# Substitutions in a minibinder against a RES domain-containing protein

The target was a RES domain-containing protein with this sequence: MSCRAPAPPLDPLFDRWPAGALIHVIHDTAFAPESFNPGADSAGALRKPTRFAPIRDAKGRVVPYLYGGATLDCAIFETVFHDVPIDAPDKFVALDDFAQRGHGQLVPRRELLLVDLTSEGLHRLKVPKEELIASPARDYVDTARWAEALHRQCKDADGLVWMSRQRDRDKALLLFSDRVRGVLSGTRIGGPLARNDALRQAIVAAALRAGIDAS

The starting minibinder had this sequence: MTPAEKLKEAIKKAYDAYENGEDLLEILIDLRLAIAELPEALQIYFFQLGLQDIMNEAIFSNGSHLKNMTREEFEEMLKKLVEAIDEFEAQ

Structure prediction before any mutation:
Amino acid sequence: MSCRAPAPPLDPLFDRWPAGALIHVIHDTAFAPESFNPGADSAGALRKPTRFAPIRDAKGRVVPYLYGGATLDCAIFETVFHDVPIDAPDKFVALDDFAQRGHGQLVPRRELLLVDLTSEGLHRLKVPKEELIASPARDYVDTARWAEALHRQCKDADGLVWMSRQRDRDKALLLFSDRVRGVLSGTRIGGPLARNDALRQAIVAAALRAGIDAS
Amino acid sequence: MTPAEKLKEAIKKAYDAYENGEDLLEILIDLRLAIAELPEALQIYFFQLGLQDIMNEAIFSNGSHLKNMTREEFEEMLKKLVEAIDEFEAQ
């Protein structure tokens, strides 16, 4: 089952992320928490597909991106637990794989305008949740085309917002680097996981609630 | 001004704005932006106490128009921020 292609012109709905409303990230501590993934390596080859990135703008340039969540739990489920299948009979995450990841808190200094990919927005776009939001990684080439079409059509959009696939009580978002230059202030909360007891405890607690063995 | 003096001034401003009937969402946003200007160590301390999450939830709830923070919840949040500043400075 694949995700249907976007057919511009699209009829999007927008949501607003208030100024000051925290965005949580689980970032590589080698980089600042507000750093964007460039989407391509130094040779220009695209990095591994995700649901909404990498994408190219109308001039063919790769658009750097940043994923985040409205809560730390959302950020954890979107990164540390991302590859744990919901229906797996045994669930395990090796925390050593994330030893150099840390908790970042981002503060947007202005209101963000986001394309709404929750139920009302999906009705406007005429794309089912199961195709765009809940579909597996093999569909990412197709789902990323929606992000590309929306980026090209919605020149004022700072990014996309949806209900997190694995934590569907919390909003997840993606931000386009070219739209939010200088907007985010980031703070590192306690350093990398390897020496961050508070983050480790948050991950273990989230894992316990979800029946995941995190060690 | 010290970081504690700056935050206490922002808290007083937030309370005065609330008493004057100003929009609660704008009050919460202004207070969050004032906190974002504080030293990183104080911001981490507020996170460890759960205060950043309480404020973030209040901003989202009032922004969605689903539920407004009550006067009691607002005053309790401000009290906790003051207590946290005093505790931080006592270290």

All structures and binding changes described here were computed, not measured.

## Design 1: R32L and F60Y

The substitutions R32L and F60Y sent predicted affinity far below that of the starting design. Binder R32, in helix 2, had rested against target G20 and L22, while binder F60, in helix 4, had covered target W17, P18 and A21. The variant could not be placed reliably on the target, so its contacts were unknown and neither substitution could be blamed alone. The starting sequence remained the working design.

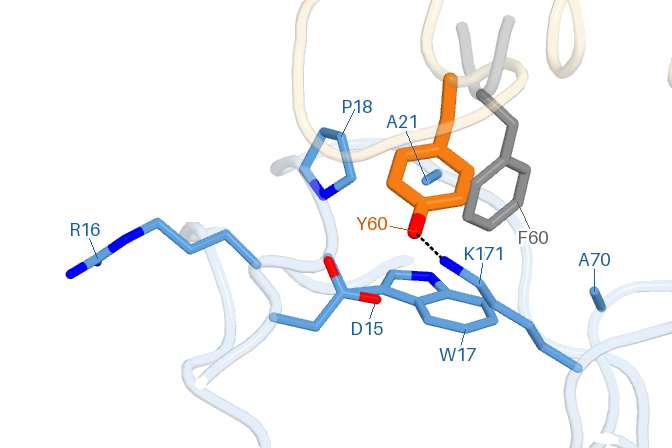
F60Y near target W17, P18 and A21, with the old side chain in gray, the new one in orange and target residues in blue. Throughout, dashed lines are the polar contacts of just the one model drawn; the text counts only contacts that most of the models share.

## Design 2: D53E

Carrying D53E, the binder showed improved predicted binding relative to the working design. The aspartate in helix 4 had only grazed target H24, and the glutamate brushed both H24 and L22. One extra methylene preserved the charge while extending its reach, although such faint contacts hardly explained the gain. D53E was carried forward.

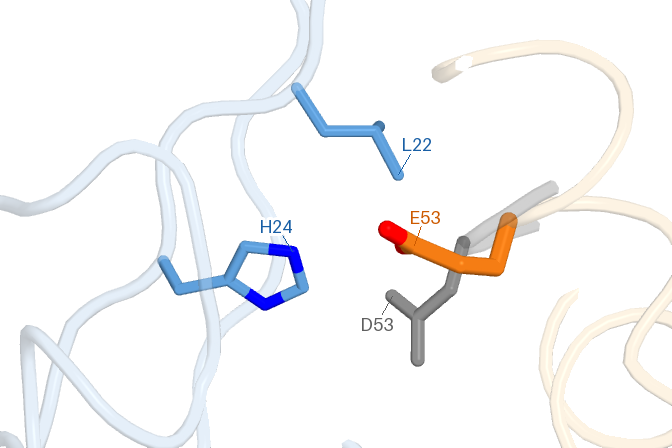
D53E beside target L22 and H24.

## Design 3: I44T and H65G

With I44T and H65G, the predicted affinity for the target rose sharply. Binder I44, in helix 3, had packed against target I189. Threonine kept that contact and added a hydrogen bond to the backbone of target G190, suggesting that a small, branched, polar residue suited the site. Binder position 65, in a loop, made no lasting target contact before or after, but glycine could have altered the loop, so the credit could not be divided. Both substitutions entered the working design.

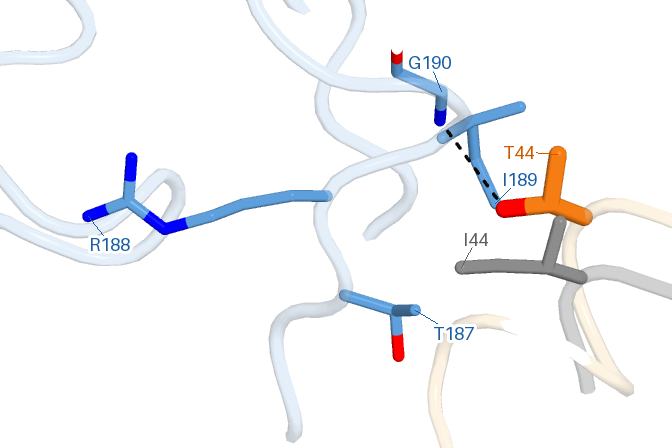
I44T alongside target T187, R188, I189 and G190.

## Design 4: R32Y and A36V

Assessed with R32Y and A36V, the binder was predicted to underperform the working design by a wide margin. Binder R32 had been hydrogen-bonded to the backbone of target G20 and had lain against G20, L22 and V107. One turn along helix 2, A36 had also touched target V107. No dependable complex emerged. A rigid ring may have been a poor replacement for flexible arginine, or valine may have crowded the alanine site. Both were discarded.

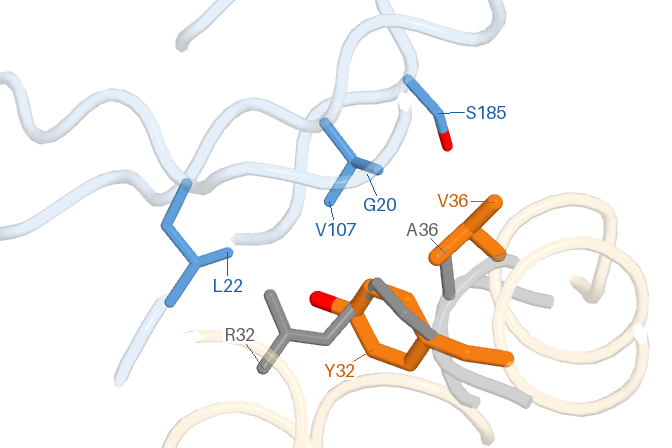
R32Y and A36V with target G20, L22, V107 and S185.

## Design 5: E37H and I59A

For the variant with E37H and I59A, binding was expected to be much weaker than the working design's. Binder E37, in helix 2, had formed a salt bridge with target R109, and binder I59, in helix 4, had sat against target P18, G20 and A21. The variant's position on the target was uncertain. Losing the negative charge, the nonpolar bulk or both could have been responsible, and neither substitution was kept.

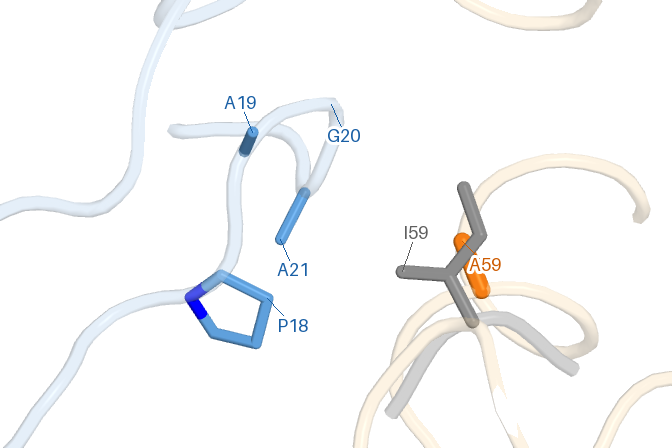
I59A beside target P18, A19, G20 and A21.

## Design 6: Q43D

Carrying Q43D, the binder formed a modelled interaction far weaker than that of the working design. In helix 3, Q43 had both touched and hydrogen-bonded to target T187. No reliable binding geometry was found with aspartate, which is shorter, charged and normally unable to donate a side-chain hydrogen bond. This single substitution suggested that glutamine's reach or neutral amide mattered, and Q43 stayed.

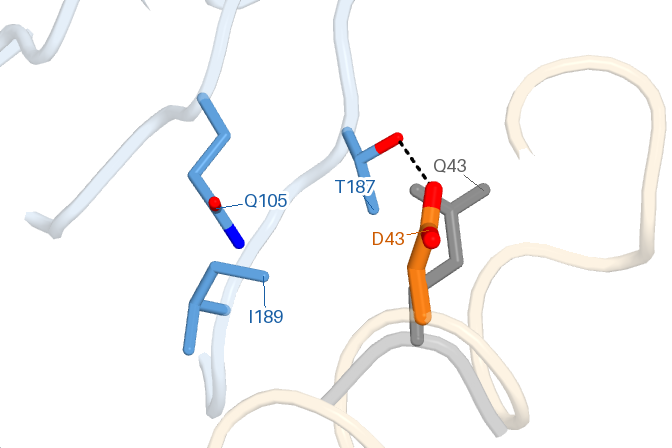
Q43D near target Q105, T187 and I189.

## Design 7: R32H and L33S

The pair R32H and L33S brought predicted affinity steeply down. In helix 2, R32 had bonded to the backbone of target G20 and contacted L22 and V107, while binder L33 had leaned on target R109. The variant had no trustworthy placement. Histidine may have lacked arginine's reach, and serine offered little of leucine's nonpolar surface, but the two effects could not be separated. The working design was unchanged.

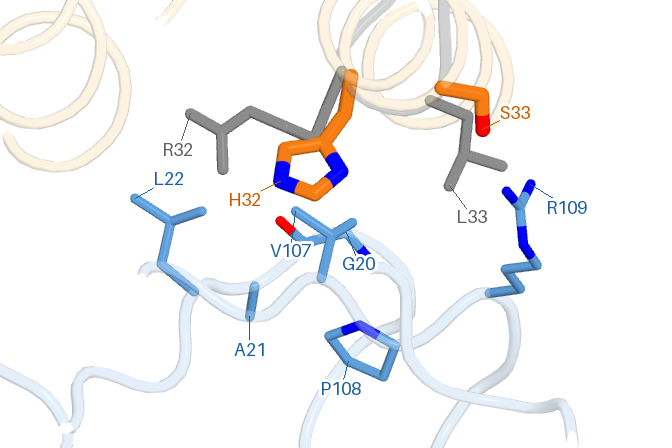
R32H and L33S, overlaid on the earlier design's pose, near target G20, L22, V107 and R109.

## Design 8: Q43G and F47L

Carrying Q43G and F47L, the binder was severely impaired in predicted binding. Both positions lay in helix 3, where Q43 had hydrogen-bonded to target T187 and F47 had nestled against target L72, H103 and I189. The new contacts could not be established. Glycine removed the amide and may have loosened the helix, while leucine may have covered less surface than the aromatic ring. The pair was dropped.

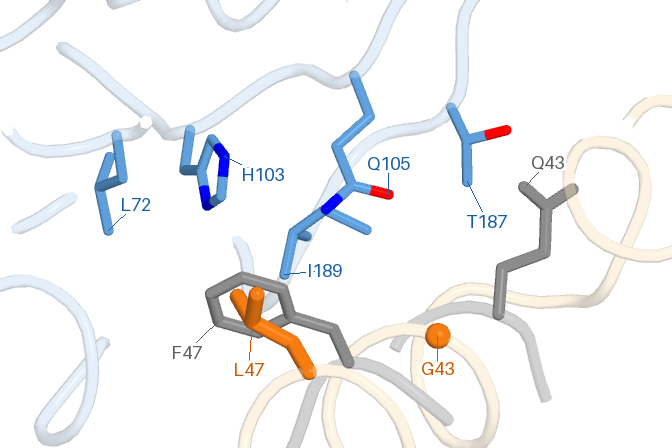
F47L and Q43G among target L72, H103, T187 and I189.

## Design 9: I29V and Q48I

With I29V and Q48I, computed affinity stayed about where it was. Valine in helix 2 touched target A19 as isoleucine had, and binder position 48, in helix 3, only skimmed target A198 with either residue. A conservative trim and a peripheral change apparently left the interface much the same. Neither was carried forward.

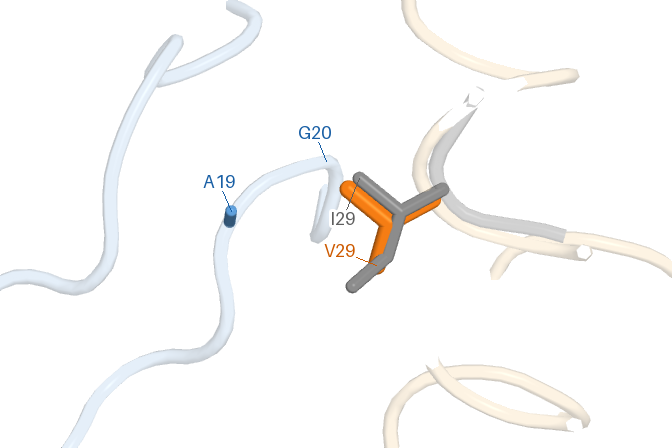
I29V next to target A19 and G20.

## Design 10: L33E and E40N

Assessed with L33E and E40N, the binder fell far short of the working design in predicted binding. Binder L33 had packed against target R109. Binder E40, in helix 3, had lain along target T187 and R188 and hydrogen-bonded to the R188 backbone. Although a glutamate near an arginine could in principle form a salt bridge, no credible complex appeared. Lost packing at either position was a possible cause, and both substitutions were set aside.

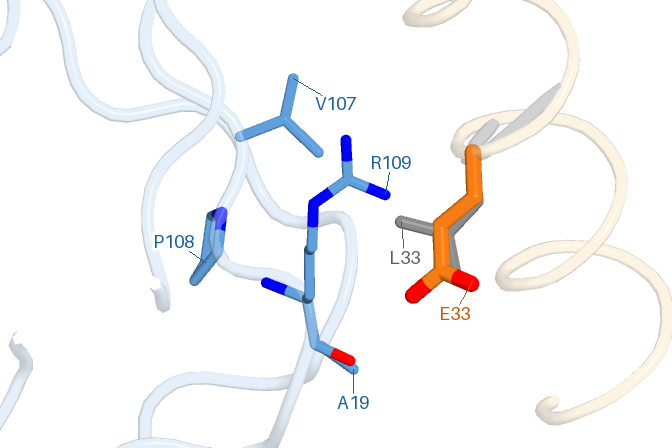
L33E, superimposed on the earlier design's pose, near target V107, P108 and R109.

## Design 11: A36P

For the A36P variant, binding was expected to be weaker than the working design's. Proline kept the contact with target V107 and added one with S185. However, binder R32 lost its hydrogen bond to target G20 and its contact with V107, and binder L33 parted from target R109. Proline lacks the backbone NH that helices use for hydrogen bonding, so it probably disturbed helix 2 and shifted these neighbours. Alanine was retained.

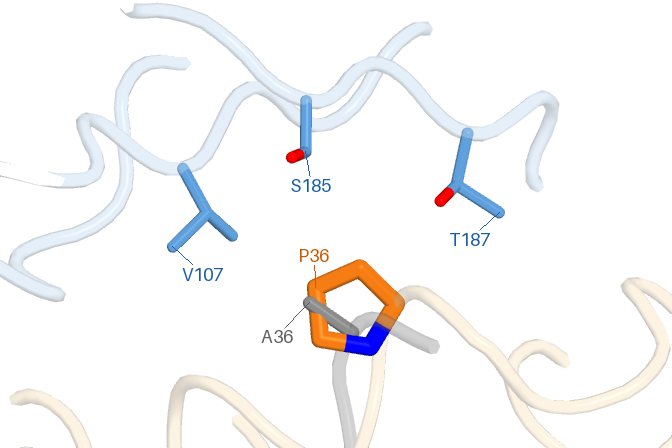
A36P with target V107, S185 and T187.

## Design 12: N56M and I59V

Carrying N56M and I59V, the binder made a much weaker predicted interaction than the working design did. In helix 4, N56 had touched target L22 and hydrogen-bonded to its backbone, while binder I59 had met target P18, G20 and A21. The variant's binding mode was unresolved. Methionine probably could not replace the amide's hydrogen bonding, though the shorter valine may also have contributed. Neither was adopted.

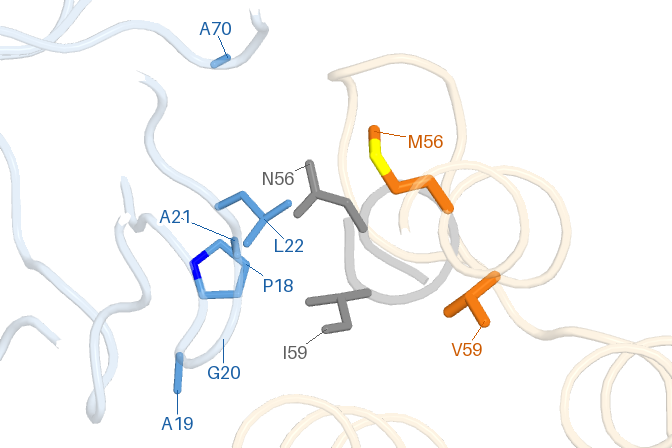
N56M and I59V, laid onto the earlier design's pose, beside target P18, G20, A21 and L22.

## Design 13: E37D and F60L

The substitutions E37D and F60L moved predicted affinity up. Aspartate preserved the salt bridge from helix 2 to target R109. In helix 4, leucine touched only target P18, whereas phenylalanine had also reached W17 and A21. Elsewhere, binder T44 lost its hydrogen bond to target G190. These contacts did not explain the gain, but the result showed that position 60 could do without an aromatic ring. Both substitutions joined the working design.

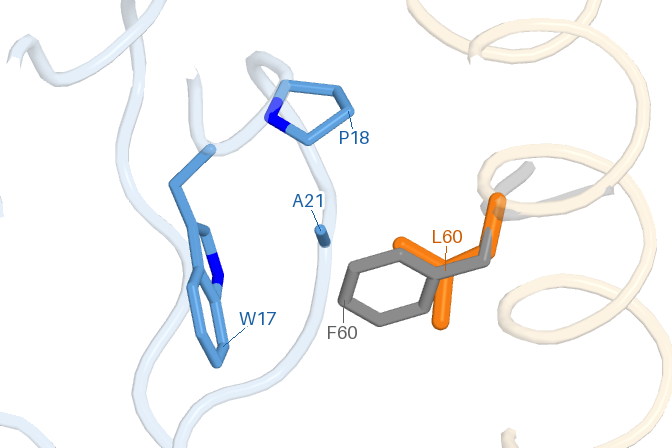
F60L near target W17, P18 and A21.

## Design 14: Q43G and Q52A

Carrying Q43G and Q52A, the binder was greatly impaired in modelled binding relative to the new working design. Glycine gave up the hydrogen bond and packing with target T187 and merely grazed I189. Binder Q52, in helix 4, had rested on target Q105, whereas alanine only brushed Q105 and L22. Binder E40 also lost its contact with target T187 and its bond to the R188 backbone, although binder T44 regained its bond to target G190. The result fitted an important role for Q43 without isolating it, and the pair was rejected.

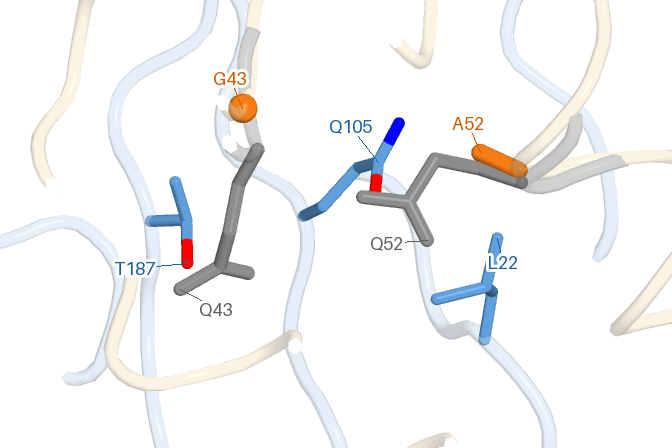
Q43G and Q52A with target L22, Q105 and T187.

## Design 15: E40Y

With E40Y, predicted affinity fell a long way. Tyrosine still touched target T187 but lost glutamate's packing and backbone hydrogen bond with target R188. In helix 4, binder Q52 left target Q105 and binder I59 left target G20, suggesting that the bulky ring had shifted how the binder sat. E40 was kept.

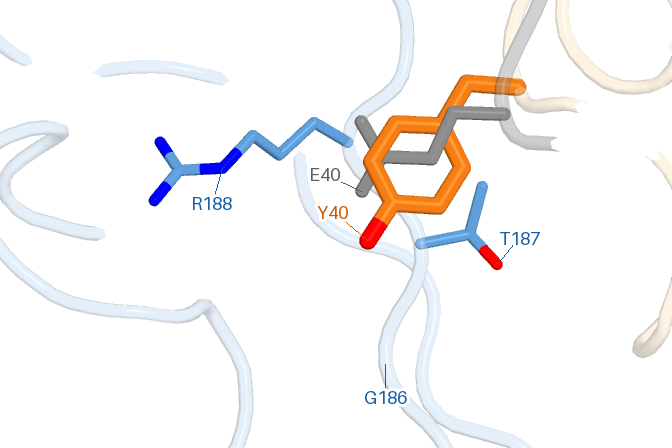
E40Y alongside target G186, T187 and R188.

## Design 16: I29Q and D37H

Assessed with I29Q and D37H, the binder was predicted to underperform the working design. Glutamine kept the contact with target A19 and added a hydrogen bond to its backbone, but histidine lost the salt bridge to target R109 and found no steady partner. Elsewhere, binder T44 bonded to target G190 and binder F47 reached target L72, while binder Q52 lost target Q105. The missing charge pair plausibly outweighed the gains. Neither substitution was retained.

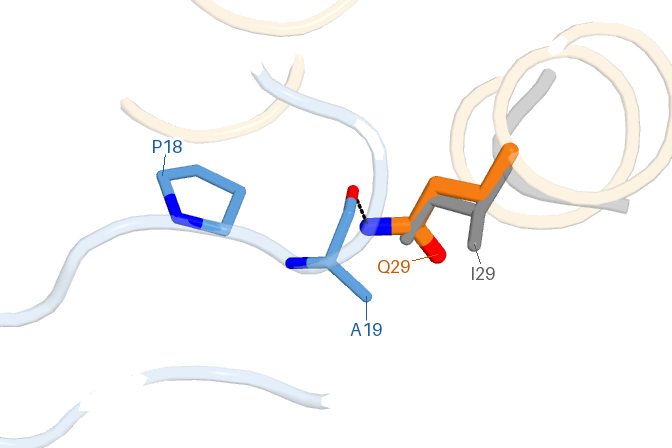
I29Q beside target P18 and A19.

## Design 17: Q52R and L60I

For the variant with Q52R and L60I, expected binding was far weaker than the working design's. In helix 4, Q52 had contacted target Q105 and L60 had contacted target P18. No convincing bound arrangement was obtained. Arginine's size and charge, or isoleucine's branching close to the backbone, may have fitted poorly. The working design stood.

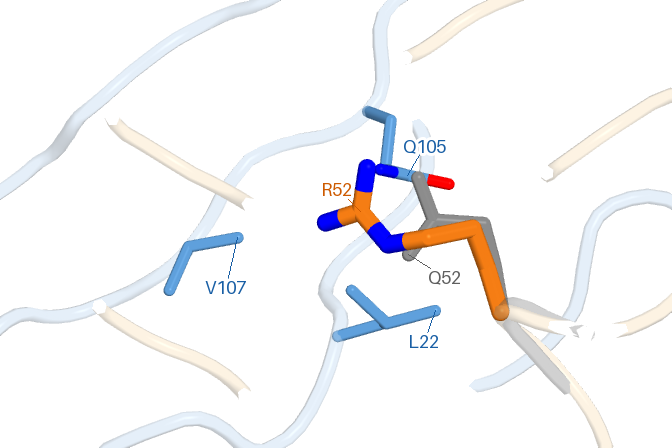
Q52R, overlaid on the earlier design's pose, near target L22, Q105 and V107.

## Design 18: I29M and F47I

Carrying I29M and F47I, the binder formed a computed interaction much weaker than that of the working design. Binder I29 had touched target A19, and binder F47 had lain against target H103 and I189. The variant could not be positioned with confidence. As in design 8, losing the ring was a plausible cause, but again a second substitution clouded the inference. Both were discarded.

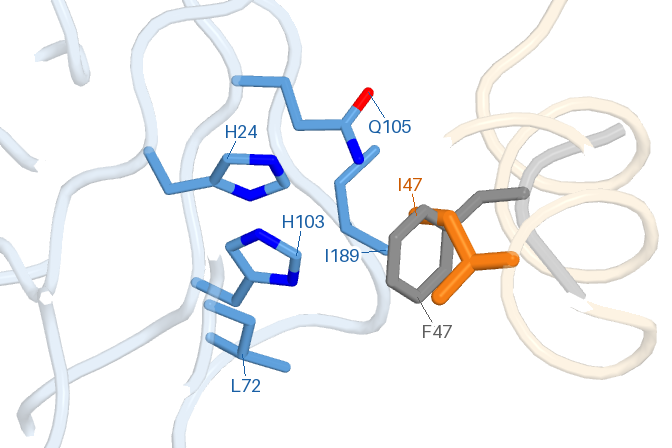
F47I among target H24, L72, H103, Q105 and I189.

## The final design

The best design overall was design 13, which carried E37D, I44T, D53E, F60L and H65G. Its complex was modelled with confidence, and its predicted binding was far better than that of the start.

Its sequence was: MTPAEKLKEAIKKAYDAYENGEDLLEILIDLRLAIADLPEALQTYFFQLGLQEIMNEAILSNGSGLKNMTREEFEEMLKKLVEAIDEFEAQ

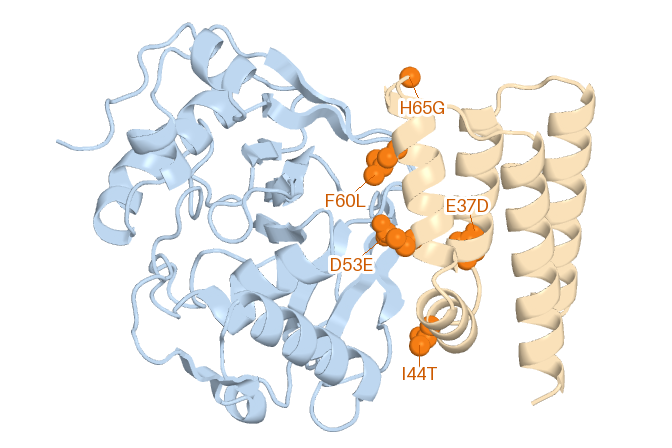
The whole final complex, with the target in pale blue, the binder in pale orange and side chains that differ from the start as orange spheres.

## What the target wanted from a binder

In binder helix 3, the predictions favored polar side chains along target residues 187 to 190. Single substitutions gave the clearest support for glutamate at 40, bonded to the target R188 backbone, and glutamine at 43, bonded to target T187. Binder T44, which finally touched target I189 and also bonded to the R188 backbone, was supported only by paired substitutions, as was the aromatic F47 against target H103 and I189.

In helix 2, they favored an acid at 37 and leucine at 33 beside target R109, alanine at 36 against target V107, and arginine at 32 over target G20 and L22. In helix 4, they favored amides at 52 and 56 facing target Q105 and L22, glutamate over aspartate at 53, and isoleucine at 59 and leucine at 60 against target G20 and P18. Most of these preferences were inferred from pairs. Binder positions 29 and 48 tolerated valine and isoleucine together.

The predictions argued against proline at binder position 36, tyrosine at 40 and aspartate at 43. Less directly, they argued against removing the charge at 37, shrinking I59, or replacing R32, L33, F47, Q52 or N56.